The target is a putative lipoprotein from Geobacteraceae.

Target sequence: MNKKRIMKLAVSATSLLSFVSLLAGCGGGGGESAPPQIATPTNSLVISTSGTAAALYGVQFTLQLPPGVTLATQGGALAAGVIAPSGGAAGATVTTNYDPVLAPRTVTVSLIKAPPAFPAGFPVGPFMTIIPVLPQGMTLAAGDFTLSSFKAWDDLTTYHEAPQITGAIAAP

Starting minibinder sequence: QHYNASPKQVSRFLRNAAKHEDDLFGRLLVKFLKEKGYSEEDLKNPKKVYKIYEEFMEFLKSQQ

Modelled complex:
Amino acid sequence: MNKKRIMKLAVSATSLLSFVSLLAGCGGGGGESAPPQIATPTNSLVISTSGTAAALYGVQFTLQLPPGVTLATQGGALAAGVIAPSGGAAGATVTTNYDPVLAPRTVTVSLIKAPPAFPAGFPVGPFMTIIPVLPQGMTLAAGDFTLSSFKAWDDLTTYHEAPQITGAIAAP
Amino acid sequence: QHYNASPKQVSRFLRNAAKHEDDLFGRLLVKFLKEKGYSEEDLKNPKKVYKIYEEFMEFLKSQQ
């Protein structure tokens, strides 16, 4: 992706507006809402695979966010912990493509846990958490999000896709 | 030392992935290879591929 587009101040300004949404509480957060307070409930999505494979070594998908929902950024990139490997994929390398100015509701995610560093890969099942920023009053519902272009690899050496493996989103 | 894949396996992985710019991973690999000036001959060289792979993993961390 073009690094210059990501660094345009428009992205930064939009990111600041997203931070206002994060403060959520309608900016009052700068005031006192939040959290500051530590235990602000944060709903998370869990992304998982289903199907039969002895091991997986990579997953890629595109996530569509519903209107008004964003992903937090810092310094022009997704903020730490917003998208994180979990379960058997803990320790995986996660890479994302998210342009909140040009494509605010679309993020592409790639996860790799493979040889040489991880010869066993990871099992089918839950593999990632995603923490969206919701508008005030919105309840997190998995059905409001869409996975598309889902791919899993069961052998990265041959770059072999496992078409029998599908992805799913869950929410509390 | 923590590698369980042979240099030939890493070479095949990198060369196959670099053919798939339709994937985010492959697109980032091609970007990395161009920025570092690595050629197809480098990806075929078993003596270089572990270093190339490690540098690419660090490149990916910088793209997060």

All structures and binding outcomes described here are computational predictions, not experimental observations.

## Round 1: D23I

D23I scores level with the parent sequence, the best design so far, and is not kept. In a binder loop, D23 forms a salt bridge with target K151, hydrogen-bonds to Y159 and touches W153, but lies near the like-charged E161. Isoleucine rests against target W153 and Y159 in a shifted pose. Nonpolar contact and relief from repulsion may offset the lost polar bonds.

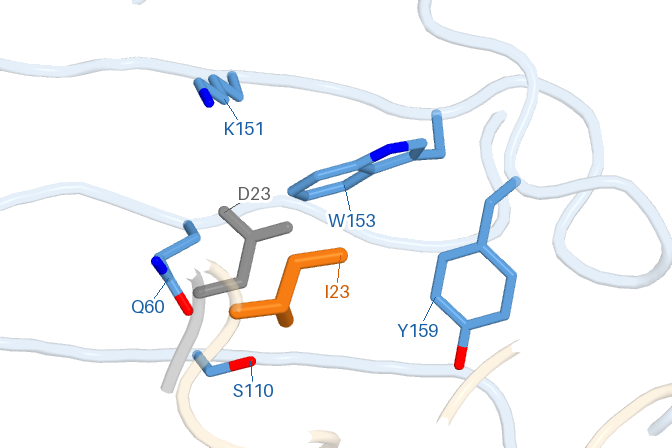
D23I with target Q60, K151, W153 and Y159; the old side chain is gray, the new one orange and target residues blue. Only one of the repeated predictions is pictured each time, with dashes for its possible hydrogen bonds; the text counts only contacts that most of the models share.

## Round 2: A17I

A17I is predicted to diminish binding and is discarded. A17, in binder helix 1, lies against target Y159. With isoleucine, the binder cannot be placed reliably, which may mean that this spot lacks room for a larger side chain.

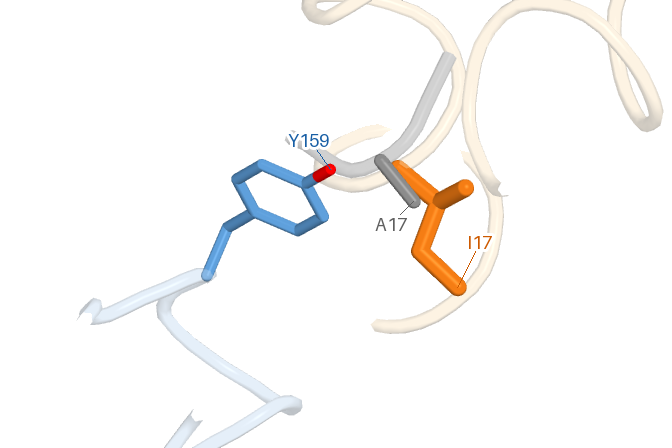
A17I beside target Y159.

## Round 3: L24I

Predicted binding is about the same with L24I, so leucine stays. In binder helix 2, L24 covers target T95, T96, N97, T108 and S110. Isoleucine contacts target Q60 and S110 and preserves the backbone hydrogen bond to Q60. New contacts elsewhere, with target P115 and I112, may compensate for the smaller footprint.

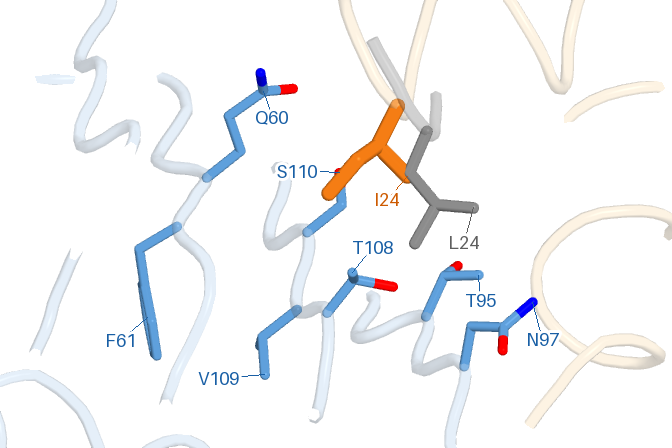
L24I among target Q60, T95, N97, T108 and S110.

## Round 4: R12H

R12H scores on a par with the parent sequence and is not adopted. Either side chain at this binder helix 1 position only grazes target T157, consistent with a peripheral role.

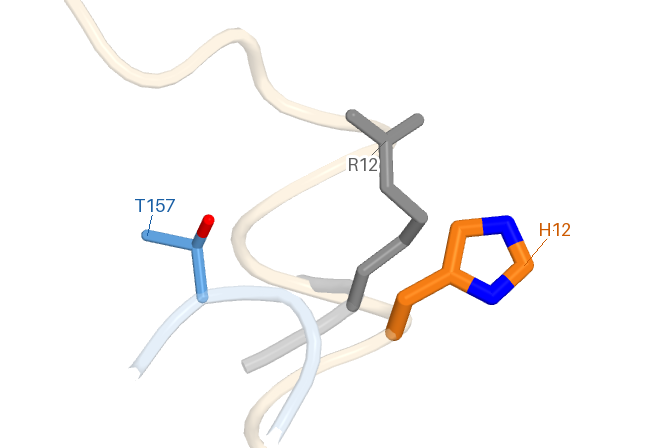
R12H with target T157.

## Round 5: A17M

A17M scores below the parent sequence and is dropped. Whereas binder A17 sits against target Y159, the methionine variant has no dependable binding arrangement. Because both a flexible and a branched replacement fare poorly, size is the likely problem.

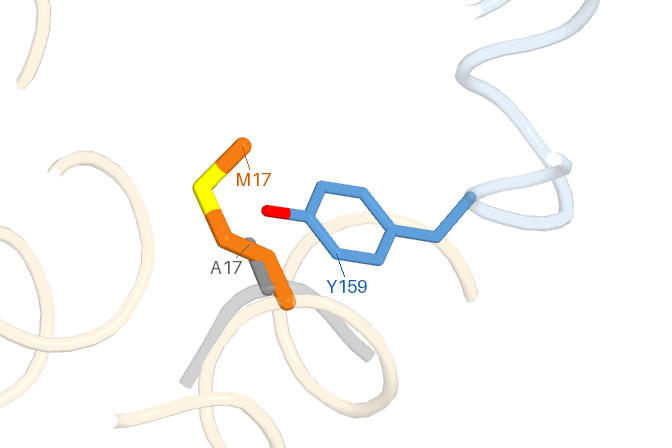
A17M beside target Y159.

## Round 6: R27P

With R27P, predicted binding is weaker, and the change is rejected. R27, in binder helix 2, only brushes target N97, and proline makes no lasting target contact. The pose shifts: binder F25 gains target S110, but binder L24 loses target T95, T96 and N97. Proline lacks a backbone amide hydrogen and may distort the helix that positions L24.

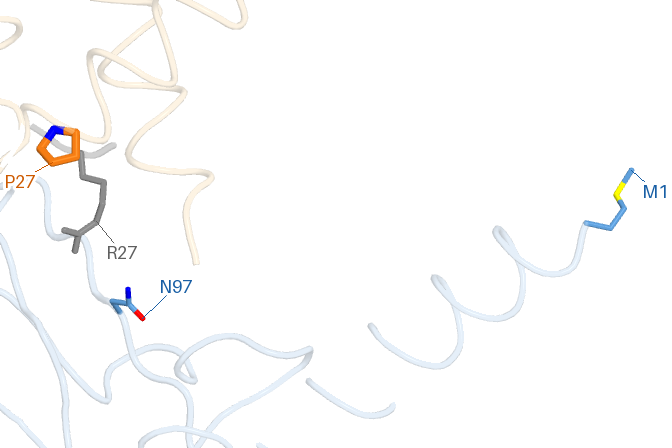
R27P with target M1 and N97.

## Round 7: R27I

R27I is about neutral by the score and is not retained. Isoleucine also gives up the glancing contact with target N97, and the pose shifts, but binder L24 loses only target T108. This suggests that the preceding penalty comes from introducing proline rather than removing arginine.

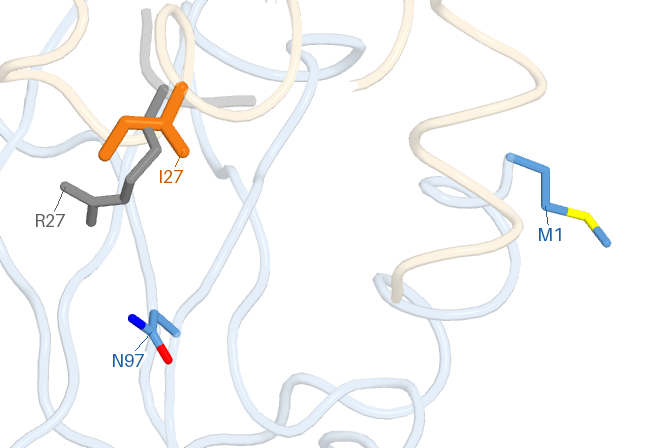
R27I with target M1 and N97.

## Round 8: Y53F

Y53F is predicted to boost binding and enters the parent sequence. In binder helix 4, tyrosine leans on target P116, whereas phenylalanine meets A114 and P115 of the same target loop. As the pose adjusts, binder N16 gains target T158 and binder Q64 loses its packing against target V94. Removing the hydroxyl plausibly suits this nonpolar loop, whose side chains offer no hydrogen-bond partner.

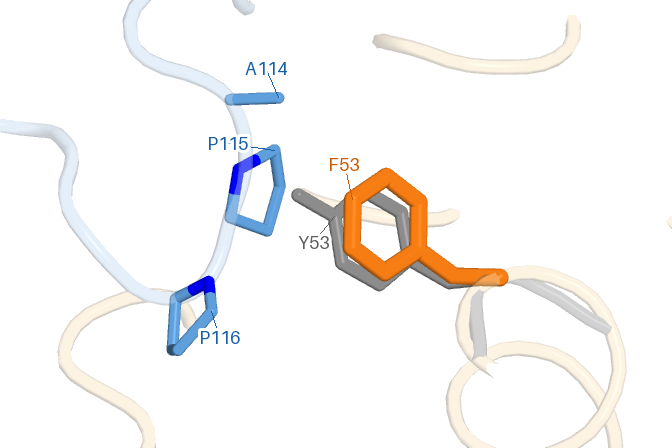
Y53F with target A114, P115 and P116, the old binder overlaid on the new pose.

## Round 9: L33M

L33M leaves predicted binding essentially unchanged and is set aside. Although the pose moves, neither residue at this binder helix 2 position consistently reaches the target.

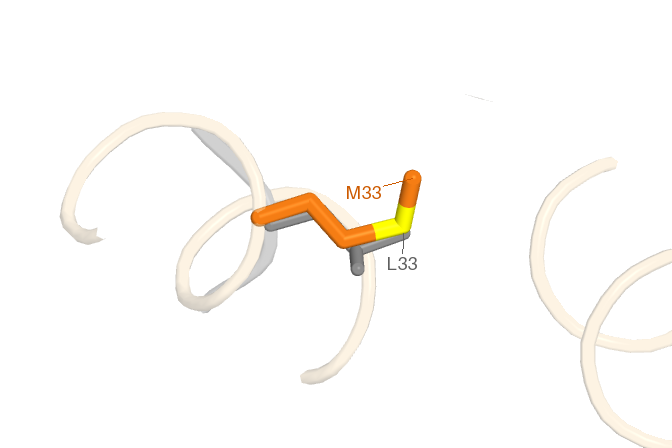
L33M, with the old binder overlaid on the new pose and no target residue near enough to draw.

## Round 10: F25L

F25L is superior by the score and is carried forward. Both side chains extend from binder helix 2 to target I112, while the pose shifts and binder D23 loses contact with target W153. The smaller aliphatic group may fit more comfortably, but the contacts do not explain the gain.

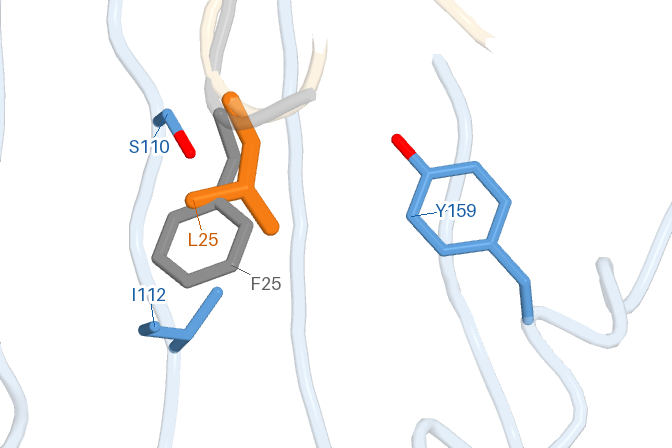
F25L with target S110, I112 and Y159.

## Round 11: D23L

D23L scores far below the parent sequence and is discarded. Binder D23 now hydrogen-bonds to target Q60 and Y159 and retains its salt bridge with K151. Leucine touches these residues and target W153 but cannot form the polar bonds. That loss is unlikely to be the whole explanation, since isoleucine is tolerated in round 1; side-chain shape or the altered parent sequence may also matter.

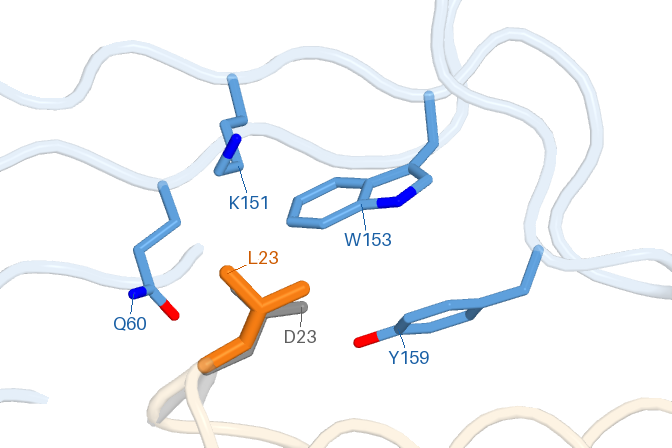
D23L among target Q60, K151, W153 and Y159.

## Round 12: F53L

F53L scores about the same as the parent sequence, which keeps phenylalanine. Leucine contacts target P115 and P116 instead of A114 and P115, and binder N4 picks up target P119. The position appears to need nonpolar character more than an aromatic ring.

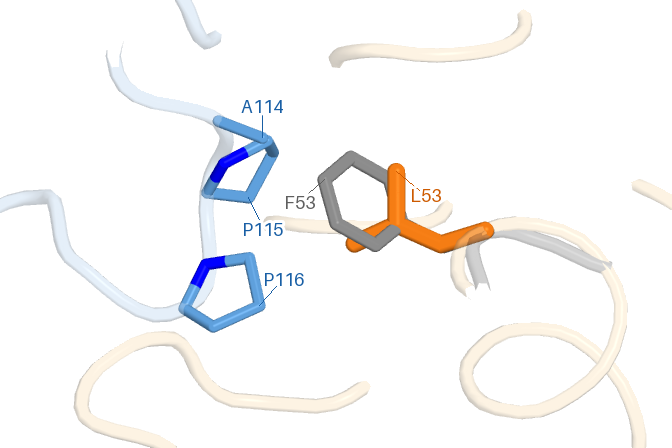
F53L with target A114, P115 and P116, the old binder superimposed on the new pose.

## Round 13: N16S

N16S has little effect on predicted binding and is not kept. N16, in binder helix 1, hydrogen-bonds to the backbone of target T157 and rests against T158, whereas serine merely skims target T157 and Y159. The asparagine contacts apparently add little, perhaps because water can satisfy the same groups.

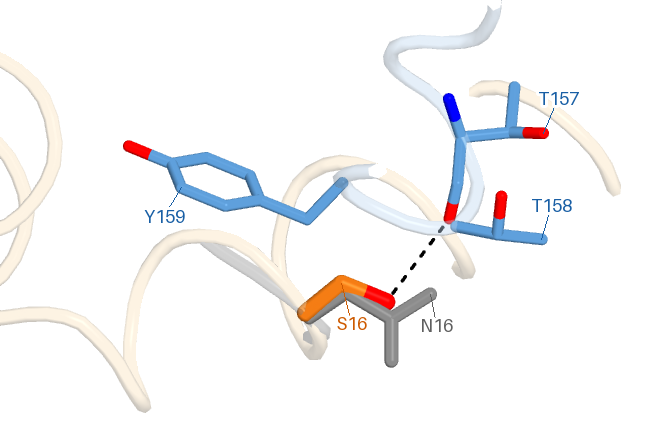
N16S with target T157, T158 and Y159, the old binder overlaid on the new pose.

## Round 14: D23T

Predicted binding is stronger with D23T, which joins the parent sequence. Threonine gives up the salt bridge to target K151 and the hydrogen bond to Q60, but still bonds to Y159 and nestles against K151 and W153. Binder F13 also gains contact with target Y159. A small, neutral side chain probably suits this site by combining a hydrogen bond with nonpolar contact while avoiding repulsion from target E161.

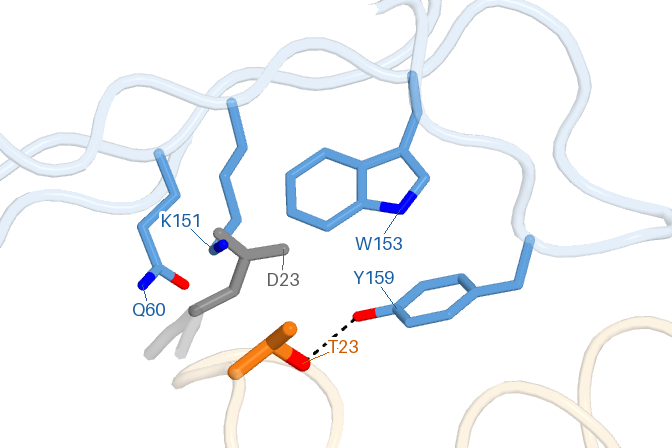
D23T among target Q60, K151, W153 and Y159.

## Round 15: M57G

M57G is far inferior by the score and is rejected. M57, in binder helix 4, presses against target I112, while glycine makes only marginal contact with target A114. New contacts from binder A5 to target P119 and binder F53 to target F118 do not compensate. Lost hydrophobic packing and glycine's tendency to destabilize helices may both contribute.

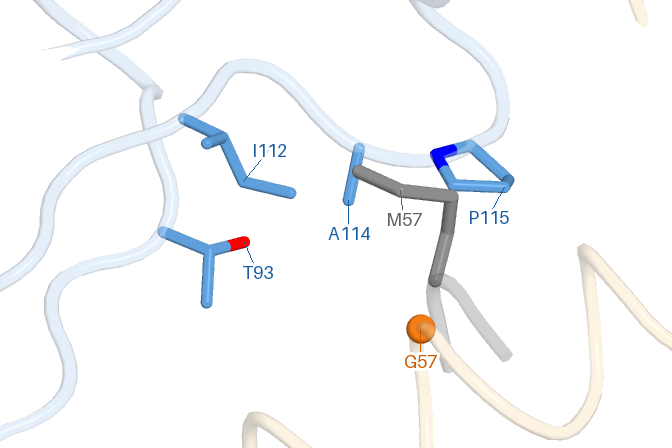
M57G with target T93, I112, A114 and P115.

## Round 16: Q9T

Q9T is comparable to the parent sequence by the score, and glutamine remains. Both residues reach target T157 from binder helix 1. Elsewhere, binder A5 and F13 lose target F118 while contacts form with target T93, A114 and P116, an exchange that may roughly balance.

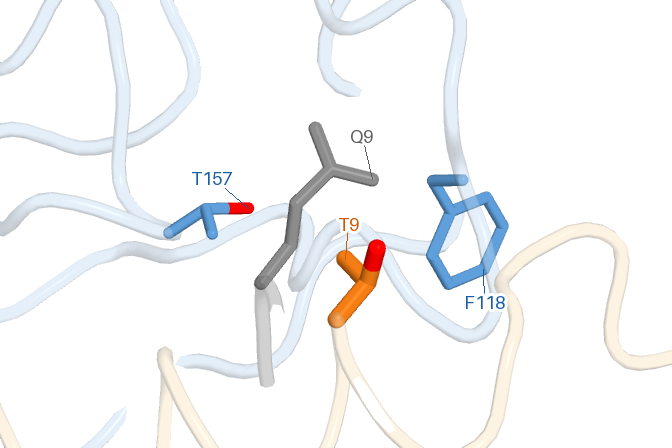
Q9T with target F118 and T157.

## Round 17: T23Y

T23Y is predicted to diminish binding sharply, so threonine stays. Tyrosine contacts target Q60, K151, W153 and Y159, and hydrogen-bonds to E161 instead of Y159. Meanwhile, binder F13 loses its backbone hydrogen bond with target T157 and its contact with Y159, and binder N16 loses target T158. The bulky ring seems to gain local contacts at the cost of unseating binder helix 1.

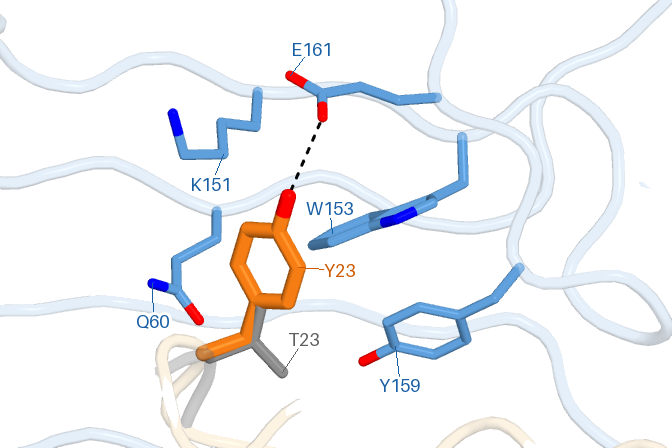
T23Y among target Q60, K151, W153, Y159 and E161.

## Final design and target preferences

The best design carries D23T/F25L/Y53F, scores far above the starting sequence and has a confidently predicted interface.

Final sequence: QHYNASPKQVSRFLRNAAKHEDTLLGRLLVKFLKEKGYSEEDLKNPKKVYKIFEEFMEFLKSQQ

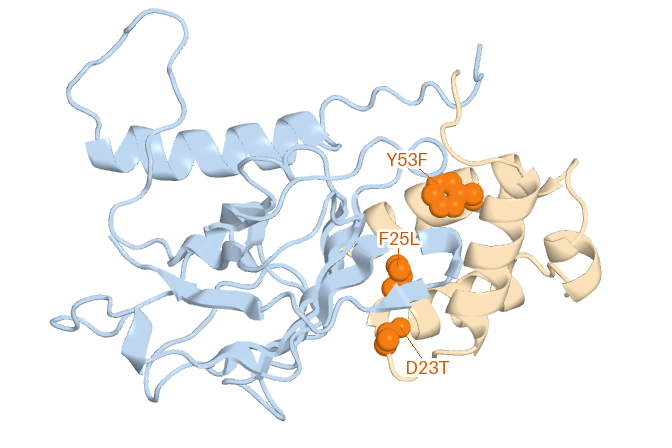
The final complex, with the target pale blue, the binder pale orange and side chains that differ from the start as orange spheres.

The predictions favor a largely nonpolar interface secured by backbone hydrogen bonds. Binder F13 lies against target F118, L156 and Y159, binder L24 and L28 cover the target strands around T95 and S110, and binder L25 and M57 meet target I112. The backbones of binder A5, F13 and L24 bond to target A117, T157 and Q60, respectively.

Among the binder positions varied, the predictions favor a small alanine at 17, a compact, neutral hydrogen-bonding threonine at 23, leucine over phenylalanine at 25, phenylalanine or leucine at 53, and a substantial side chain such as methionine at 57. Position 24 accepts leucine or isoleucine, and positions 9, 12, 16 and 33 tolerate the changes tried. The changes to avoid are larger residues at 17, leucine or tyrosine at 23, proline at 27 and glycine at 57.